Researcher: The target is a PH domain-containing protein from Sphingomonadales: MGDELRRMLLAGERVLWEGQPYTGLILRPIEAFLIPFSLLWGGFAVFWNASVWMVDQNSAALPFKLFGLPFLIAGLYITFGRFLVDAAIRKRLRYAVTDRRILIYKDGRGSTVKSVDIHRLPYIDLSERSDATGTIRFGAATSLFNGQSFGIWQPTFDAVPQFLRIPNVRFVYDLIQKQTER

The starting minibinder has 65 residues: SELEKIFDLTISLMEAPIEKVKKYVEANKDDDSYDAHKLREALVFMQAPTEFPKAAADALLDYLN

In silico complex, binder last:
């Protein structure tokens, strides 16, 4: 049990399970559409910027060049950067299930990221893979216009608290269900 | 011009993944899974930024002409 988890526990609270997400590359089903889109968007951004710099060697096109840099940076992020940032964040994420609540926190920062009361859990969504790893989500996916769009690009920016691709996901799901029945 | 043809092609290609998502979402409109909901949100987001490439291409072509 890590020092940060020990400090977060309430008096008499018992840890039933600890875990962390898969730290490698996560490719969600949505990536089948996002990757082609991001490659084309990034490709357009590169080509548009190249056209500005190749056609006009003078400073007369400076507004186009200045506009082009944010455009290019956004393209590089949605194409490549989002995967790297997501993996880096997941390396620091830690999960715990106690007899009273669900904890999602970051290692080495010293502050609680998310805490969900186990008796006030909203909708619970289970997604299990063939290798017994999977994702548990503690909330509804259908939240319009509240920042959910950032979660589209990478799972760690999703506002819905979740255990991202953990081992033995069915066991953890059953454990949580047992606690909610008490 | 050749530049205009390249811009027109690139913008047309950018619409292809959006159309694929639209077709998939319509074919699976009864799917209520978390991933299905996220895909429907992605469609809304993907449609919004298509205006910027078109405006950027038009502005550059107007400057060059």
């Amino acid at each position: 049990m890590g020092d940060e988890l020990r400090r977060m526990l309430l008096a008499g609270e018992r840890v039933l399970w600890e875990g962390q997400p898969y730290t490698g590359l996560i490719l969600r089903p949505i990536e089948a559409f996002l990757i082609p889109f991001s490659l084309l968007w990034g490709g357009f951004a590169v080509f548009w910027n190249a056209s500005v710099w190749m056609v006009d060697q003078n400073s007369a096109a400076l507004p186009f060049k200045l506009f082009g840099l944010p455009f290019l940076i956004a393209g590089l992020y949605i194409t490549f950067g989002r995967f790297l940032v997501d993996a880096a964040i997941r390396k620091r994420l830690r999960y715990a299930v106690t007899d009273r609540r669900i904890l999602i926190y970051k290692d080495g920062r010293g502050s609680t990221v998310k805490s969900v009361d186990i008796h006030r859990l909203p909708y619970i969504d289970l997604s299990e893979r063939s290798d017994a790893t999977g994702t548990i989500r503690f909330g509804a996916a259908t939240s319009l216009f509240n920042g959910q769009s950032f979660g589209i690009w990478q799972p760690t920016f999703d506002a819905v608290p979740q255990f991202l691709r953990i081992p033995n996901v069915r066991f953890v799901y059953d454990l949580i269900q047992k606690q909610t029945e008490r | 011009s050749e530049l205009e043809k390249i811009f027109d092609l690139t913008i047309s290609l950018m619409e292809a993944p959006i159309e694929k998502v639209k077709k998939y979402v319509e074919a699976n409109k009864d799917d209520d899974s978390y991933d299905a909901h996220k895909l429907r949100e992605a469609l809304v987001f993907m449609q919004a930024p298509t205006e910027f490439p078109k405006a950027a291409a038009d502005a550059l072509l107007d400057y060059l002409n």

Where do they meet?

Modeller: The structures and binding outcomes here all come from computation, not experiment. The binder's two helices cover a hydrophobic, helical surface that includes target F33, F37, W41, F44 and W48. Helix 2 also reaches the target's loop residues I152, W153 and D158.

Researcher: Binder K38, in helix 2, forms a salt bridge with target D158. Would K38Q be expected to raise or lower binding?

Modeller: Neither, most likely. Glutamine hydrogen-bonds to the same aspartate, which may compensate for the lost charge pair. The starting design remains the incumbent, our best so far.

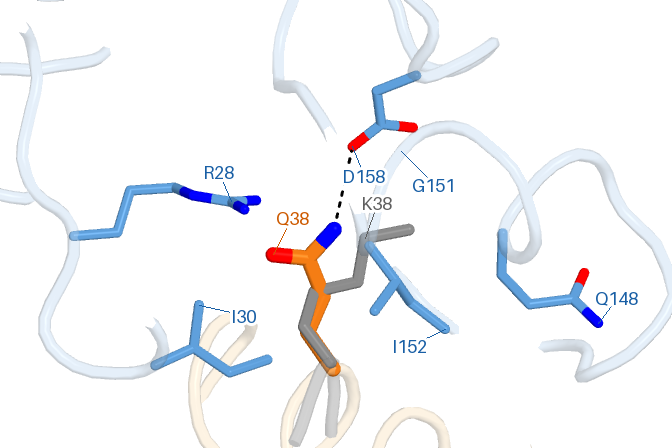
K38Q near target I152 and D158, with the old side chain gray, the new one orange and target residues blue. The close-ups each come from a single predicted structure, whose polar contacts are dashed; the text goes by what most predictions agree on, which may be fewer bonds.

Researcher: Binder P17, in helix 1, rests against target F37 and L40. Does P17I strengthen the hold?

Modeller: Yes, predicted binding is far stronger, and this candidate becomes the incumbent. Isoleucine contacts target P36 and F37, while binder T10 gains target L40 and binder M14 trades target F44 for F37. Replacing proline probably regularizes the helix while supplying a branched hydrophobic side chain.

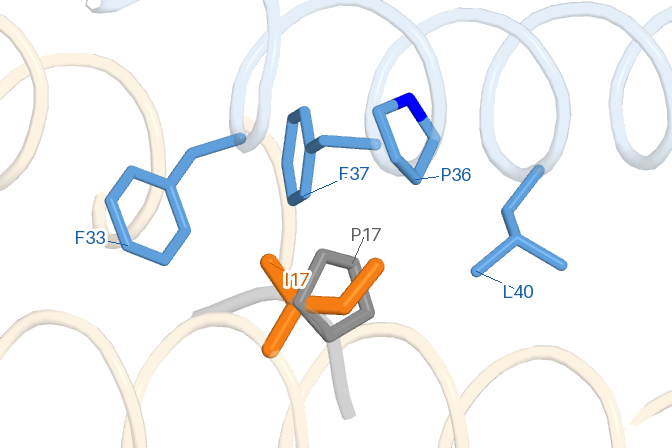
P17I beside target P36, F37 and L40.

Researcher: Binder I18 touches target F37, and binder L39 touches target F33. What is the effect of I18M/L39K?

Modeller: Strongly negative, in the prediction. Methionine finds no steady contact, lysine lies against target I30 and F33, and binder P49 loses its backbone hydrogen bond to target W41. A charge on that oily patch may be costly, but the two mutations' effects cannot be separated.

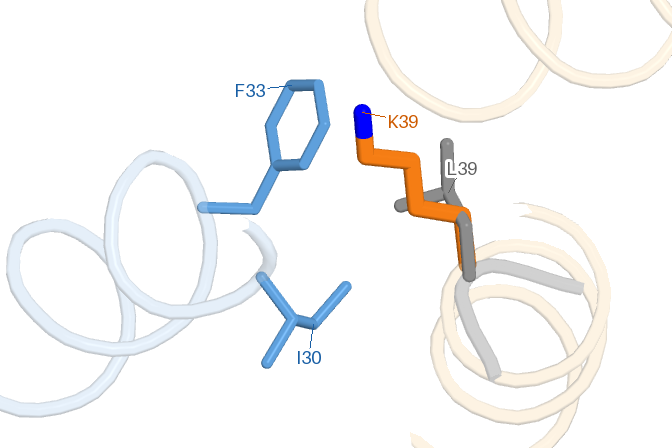
L39K beside target I30 and F33.

Researcher: Binder E41, in helix 2, lies against target I152. Would E41D raise or lower binding?

Modeller: Neither is predicted, so the incumbent stays. Aspartate keeps that contact, adds target S143 and L144, and hydrogen-bonds to the latter's backbone. The extra contacts bring no evident benefit.

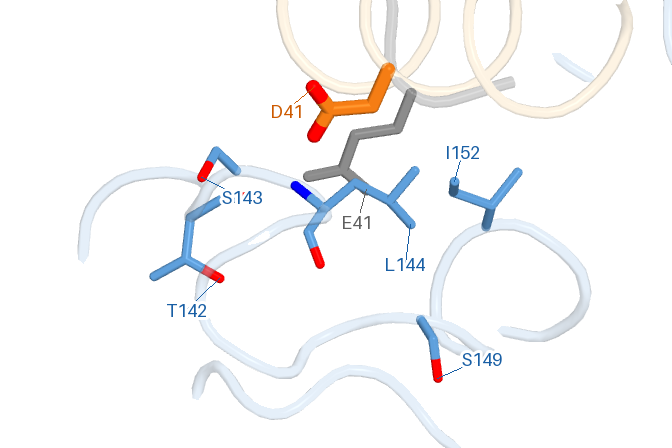
E41D among target S143, L144 and I152.

Researcher: With P17I in place, binder K38 still pairs with target D158. Does K38Q strengthen binding here?

Modeller: Yes, modelled binding improves, making P17I/K38Q the incumbent. Glutamine now rests on target I152, and binder A59 gains target F64. This mutation is neutral in the starting design, so its value seems to depend on how the rest of the binder sits.

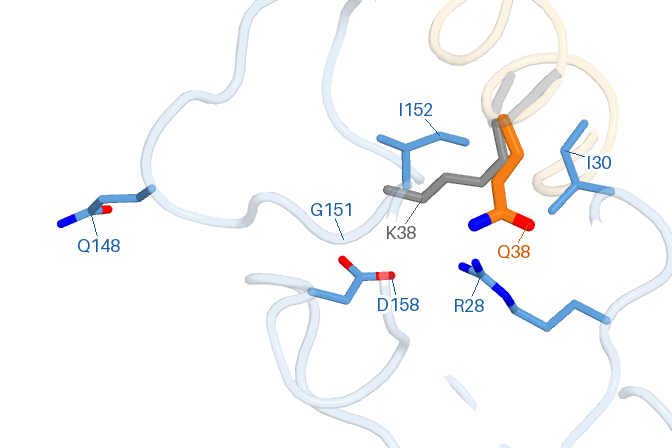
K38Q with target I30, I152 and D158.

Researcher: Binder F52, in helix 2, leans on target W41. What does F52N do to binding?

Modeller: The predicted effect is negative. Asparagine has no stable partner, and the backbone bond from binder P49 to target W41 disappears. A small polar group probably cannot replace a ring against tryptophan.

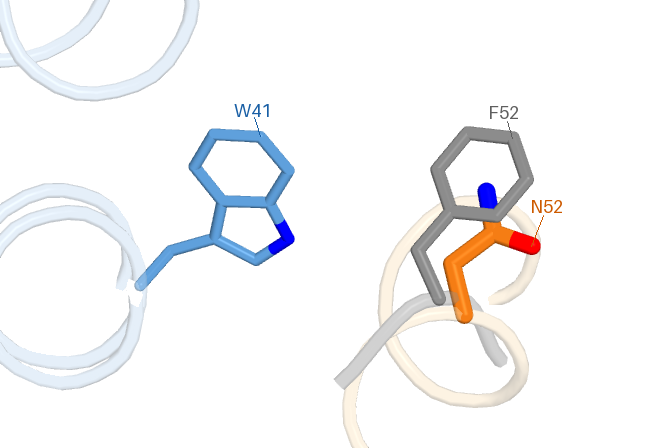
F52N beside target W41.

Researcher: Binder Y34 contacts target R137 and A141 and hydrogen-bonds to target D158. Which way would Y34K move binding?

Modeller: Sharply down, by prediction. The binder cannot be placed reliably, so its new contacts are unknown. Losing the ring and hydroxyl while bringing a positive charge near arginine is a plausible cause.

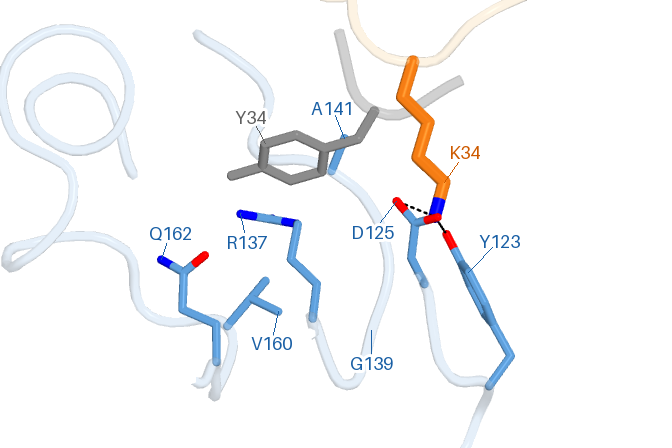
Y34K with target R137, A141 and V160.

Researcher: Binder A57, in helix 2, only grazes target F44 and W48. Does A57L tighten the hold?

Modeller: No, computed binding gets weaker. Leucine still only brushes those rings, and binder L60 loses target V52. The added bulk may disturb nearby packing without filling a pocket.

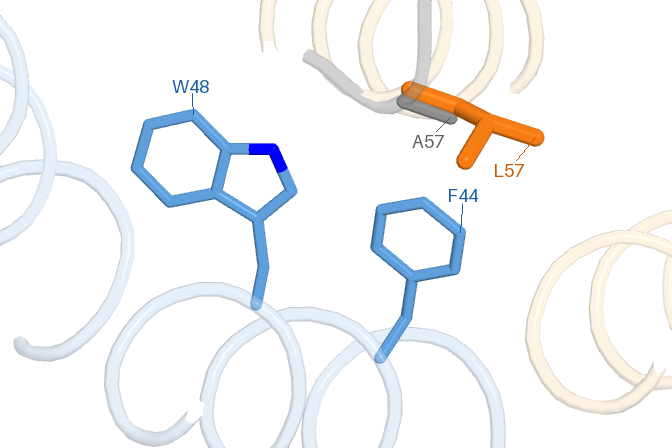
A57L near target F44 and W48.

Researcher: Binder F45 touches target I152 and W153, while binder P49 sits against target W41 with a backbone hydrogen bond. What is the effect of F45W/P49M?

Modeller: Positive, as modelled, and both join the incumbent. Tryptophan keeps the old partners, adds target F150 and hydrogen-bonds to the backbone of target S149. Methionine retains the interactions with target W41 and reaches target F37, I78 and W153. Fuller packing and removal of a helical proline could both help, though neither mutation can be credited alone.

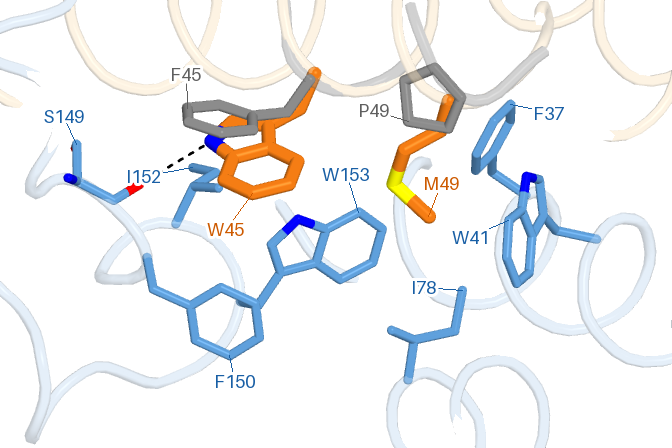
F45W/P49M among target W41, I78, S149, F150 and W153.

Researcher: Binder L3 contacts target F47 and S51, and binder L60 contacts target W48, V52 and F64. Would L3I/L60V raise or lower binding?

Modeller: It is expected to leave binding unchanged, and is not kept. Isoleucine retains both partners, while valine loses only target V52. Both remain hydrophobic, which may be enough.

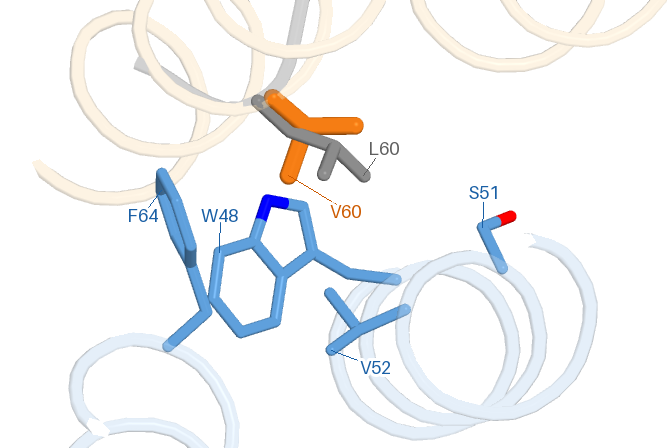
L60V near target W48, V52 and F64.

Researcher: Binder L64, near the end of helix 2, touches target V55. Does L64F strengthen binding?

Modeller: No, predicted binding stays roughly level. The ring meets the same valine and finds no further partner, so its extra size apparently goes unused.

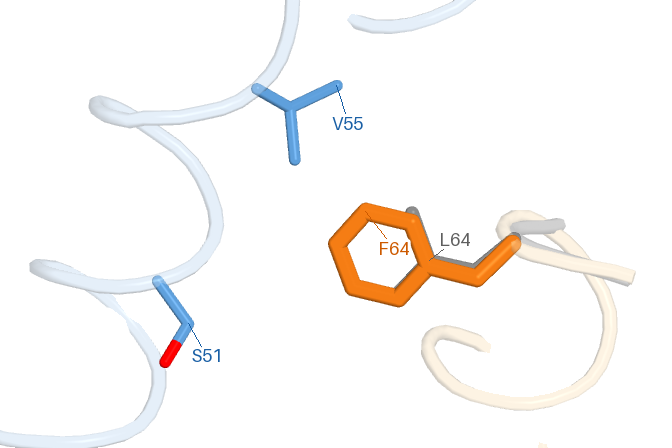
L64F near target S51 and V55.

Researcher: Binder Y24, in helix 1, rests on target F33. What is the effect of Y24I?

Modeller: Neutral, by prediction. Isoleucine touches the same ring, suggesting that this contact does not require an aromatic partner.

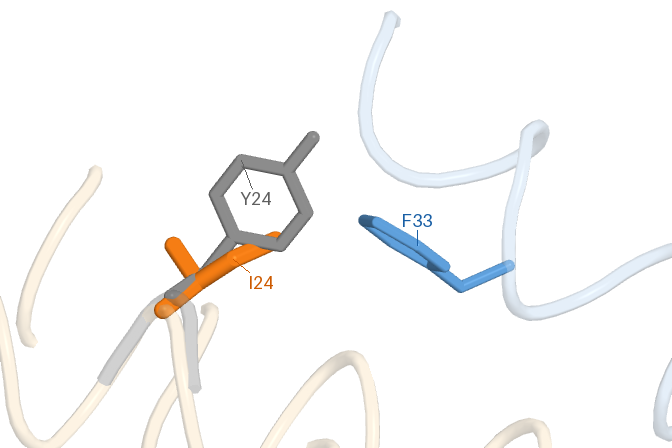
Y24I beside target F33.

Researcher: Binder Y63 lies against target A60 and F64. Would Y63S move binding up or down?

Modeller: Neither is expected. Serine keeps only target F64, and binder L60 loses its contact with that ring. This end of helix 2 seems tolerant of lighter packing.

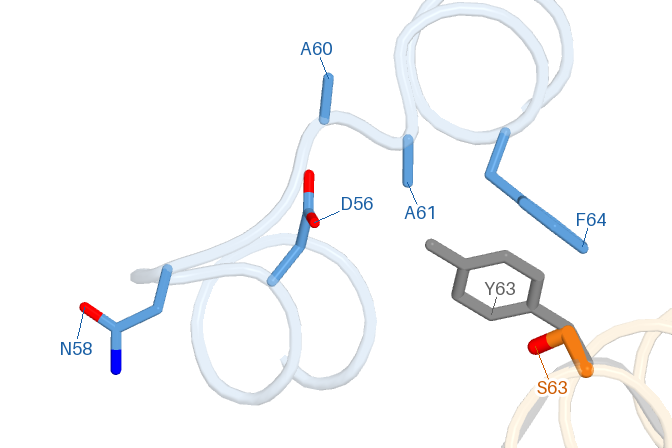
Y63S near target A60 and F64.

Researcher: The incumbent still has L3 on target F47 and S51, and L60 on target W48, V52 and F64. Does L3P/L60F improve the hold?

Modeller: No, modelled binding is about the same. Proline keeps target F47, while phenylalanine exchanges target F64 for S51 and V55. Proline may be tolerated so near a helix's start, although opposing effects could also cancel.

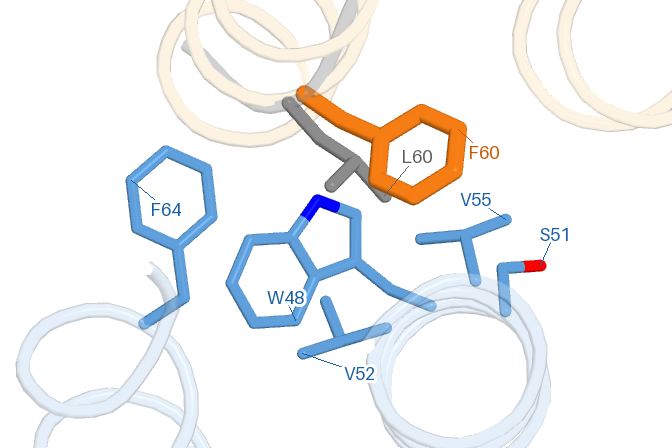
L60F among target W48, S51, V52 and V55.

Researcher: Binder E41 now touches target L144 and I152. What is the effect of E41W?

Modeller: Neutral, as computed. Tryptophan contacts target S143, L144 and S149 and hydrogen-bonds to the backbone of target T142, but leaves target I152. It may simply exchange one adequate fit for another.

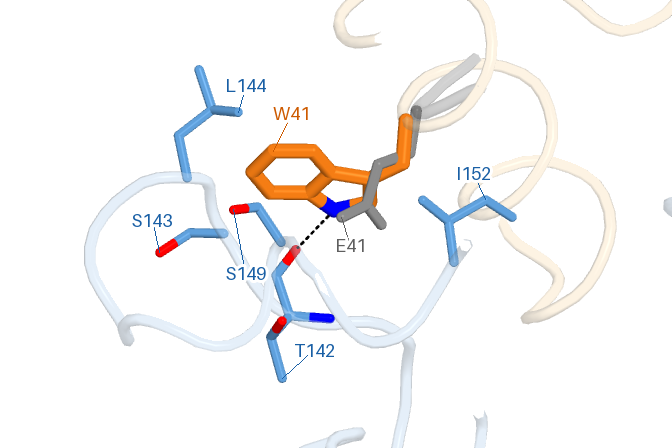
E41W beside target T142, S143, L144 and S149.

Researcher: And would E41D, shortening that same side chain against target L144 and I152, raise or lower this incumbent's binding?

Modeller: Predicted binding is again unchanged. Aspartate touches target G147 and I152. This loop appears to accommodate quite different side chains without favoring any of them.

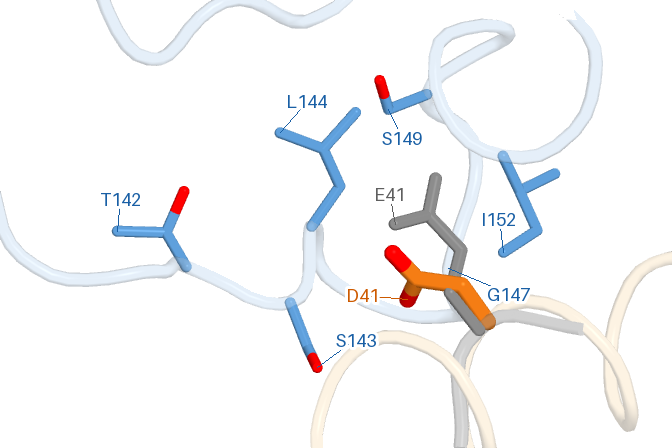
E41D near target L144, G147 and I152.

Researcher: Binder M14, in helix 1, spans target F37, L40, W41 and F44. Does M14F strengthen binding?

Modeller: No, it is expected to stay about where it is, so methionine remains. Phenylalanine keeps all those partners except target F44, probably providing comparable hydrophobic cover.

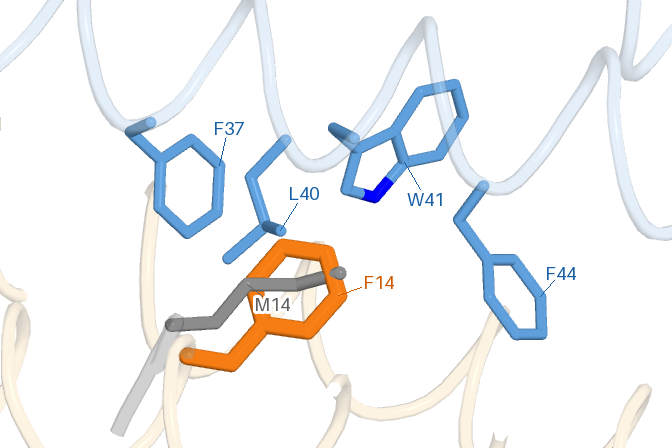
M14F among target F37, L40, W41 and F44.

Researcher: Which candidate is best overall?

Modeller: P17I/K38Q/F45W/P49M, with a confidently modelled interface and far better predicted binding than the start: SELEKIFDLTISLMEAIIEKVKKYVEANKDDDSYDAHQLREALVWMQAMTEFPKAAADALLDYLN

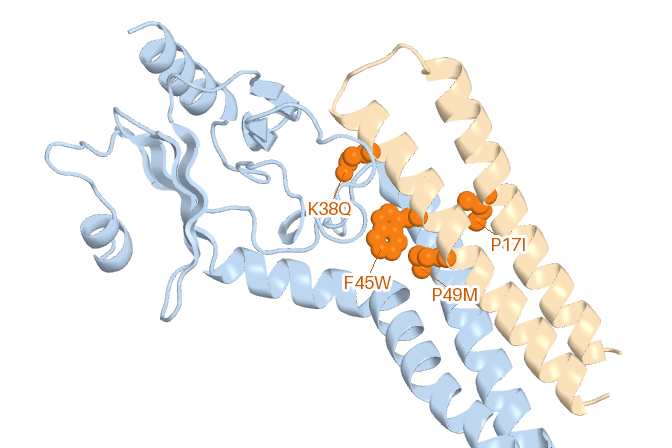
The final complex, with the target pale blue, the binder pale orange and the side chains of P17I/K38Q/F45W/P49M as orange spheres.

Researcher: What does this target want from a binder?

Modeller: The predictions favor broad hydrophobic cover of its aromatic surface. On binder helix 1, that means isoleucine at 17 against target P36 and F37, beside a large nonpolar residue at 14. On helix 2, they favor tryptophan at 45 together with methionine at 49, bridging the target's loop and helices, and phenylalanine at 52 against target W41. Tyrosine suits binder position 34, where it can both pack and hydrogen-bond, and glutamine suits 38 once isoleucine occupies 17.

Binder positions 3, 24, 41, 60, 63 and 64 tolerate the replacements considered, some only in pairs, without predicted gain. The predictions argue against proline at binder position 17, lysine at 34, asparagine at 52, leucine in place of the small alanine at 57, and the I18M/L39K pair, which puts a charge against a hydrophobic patch.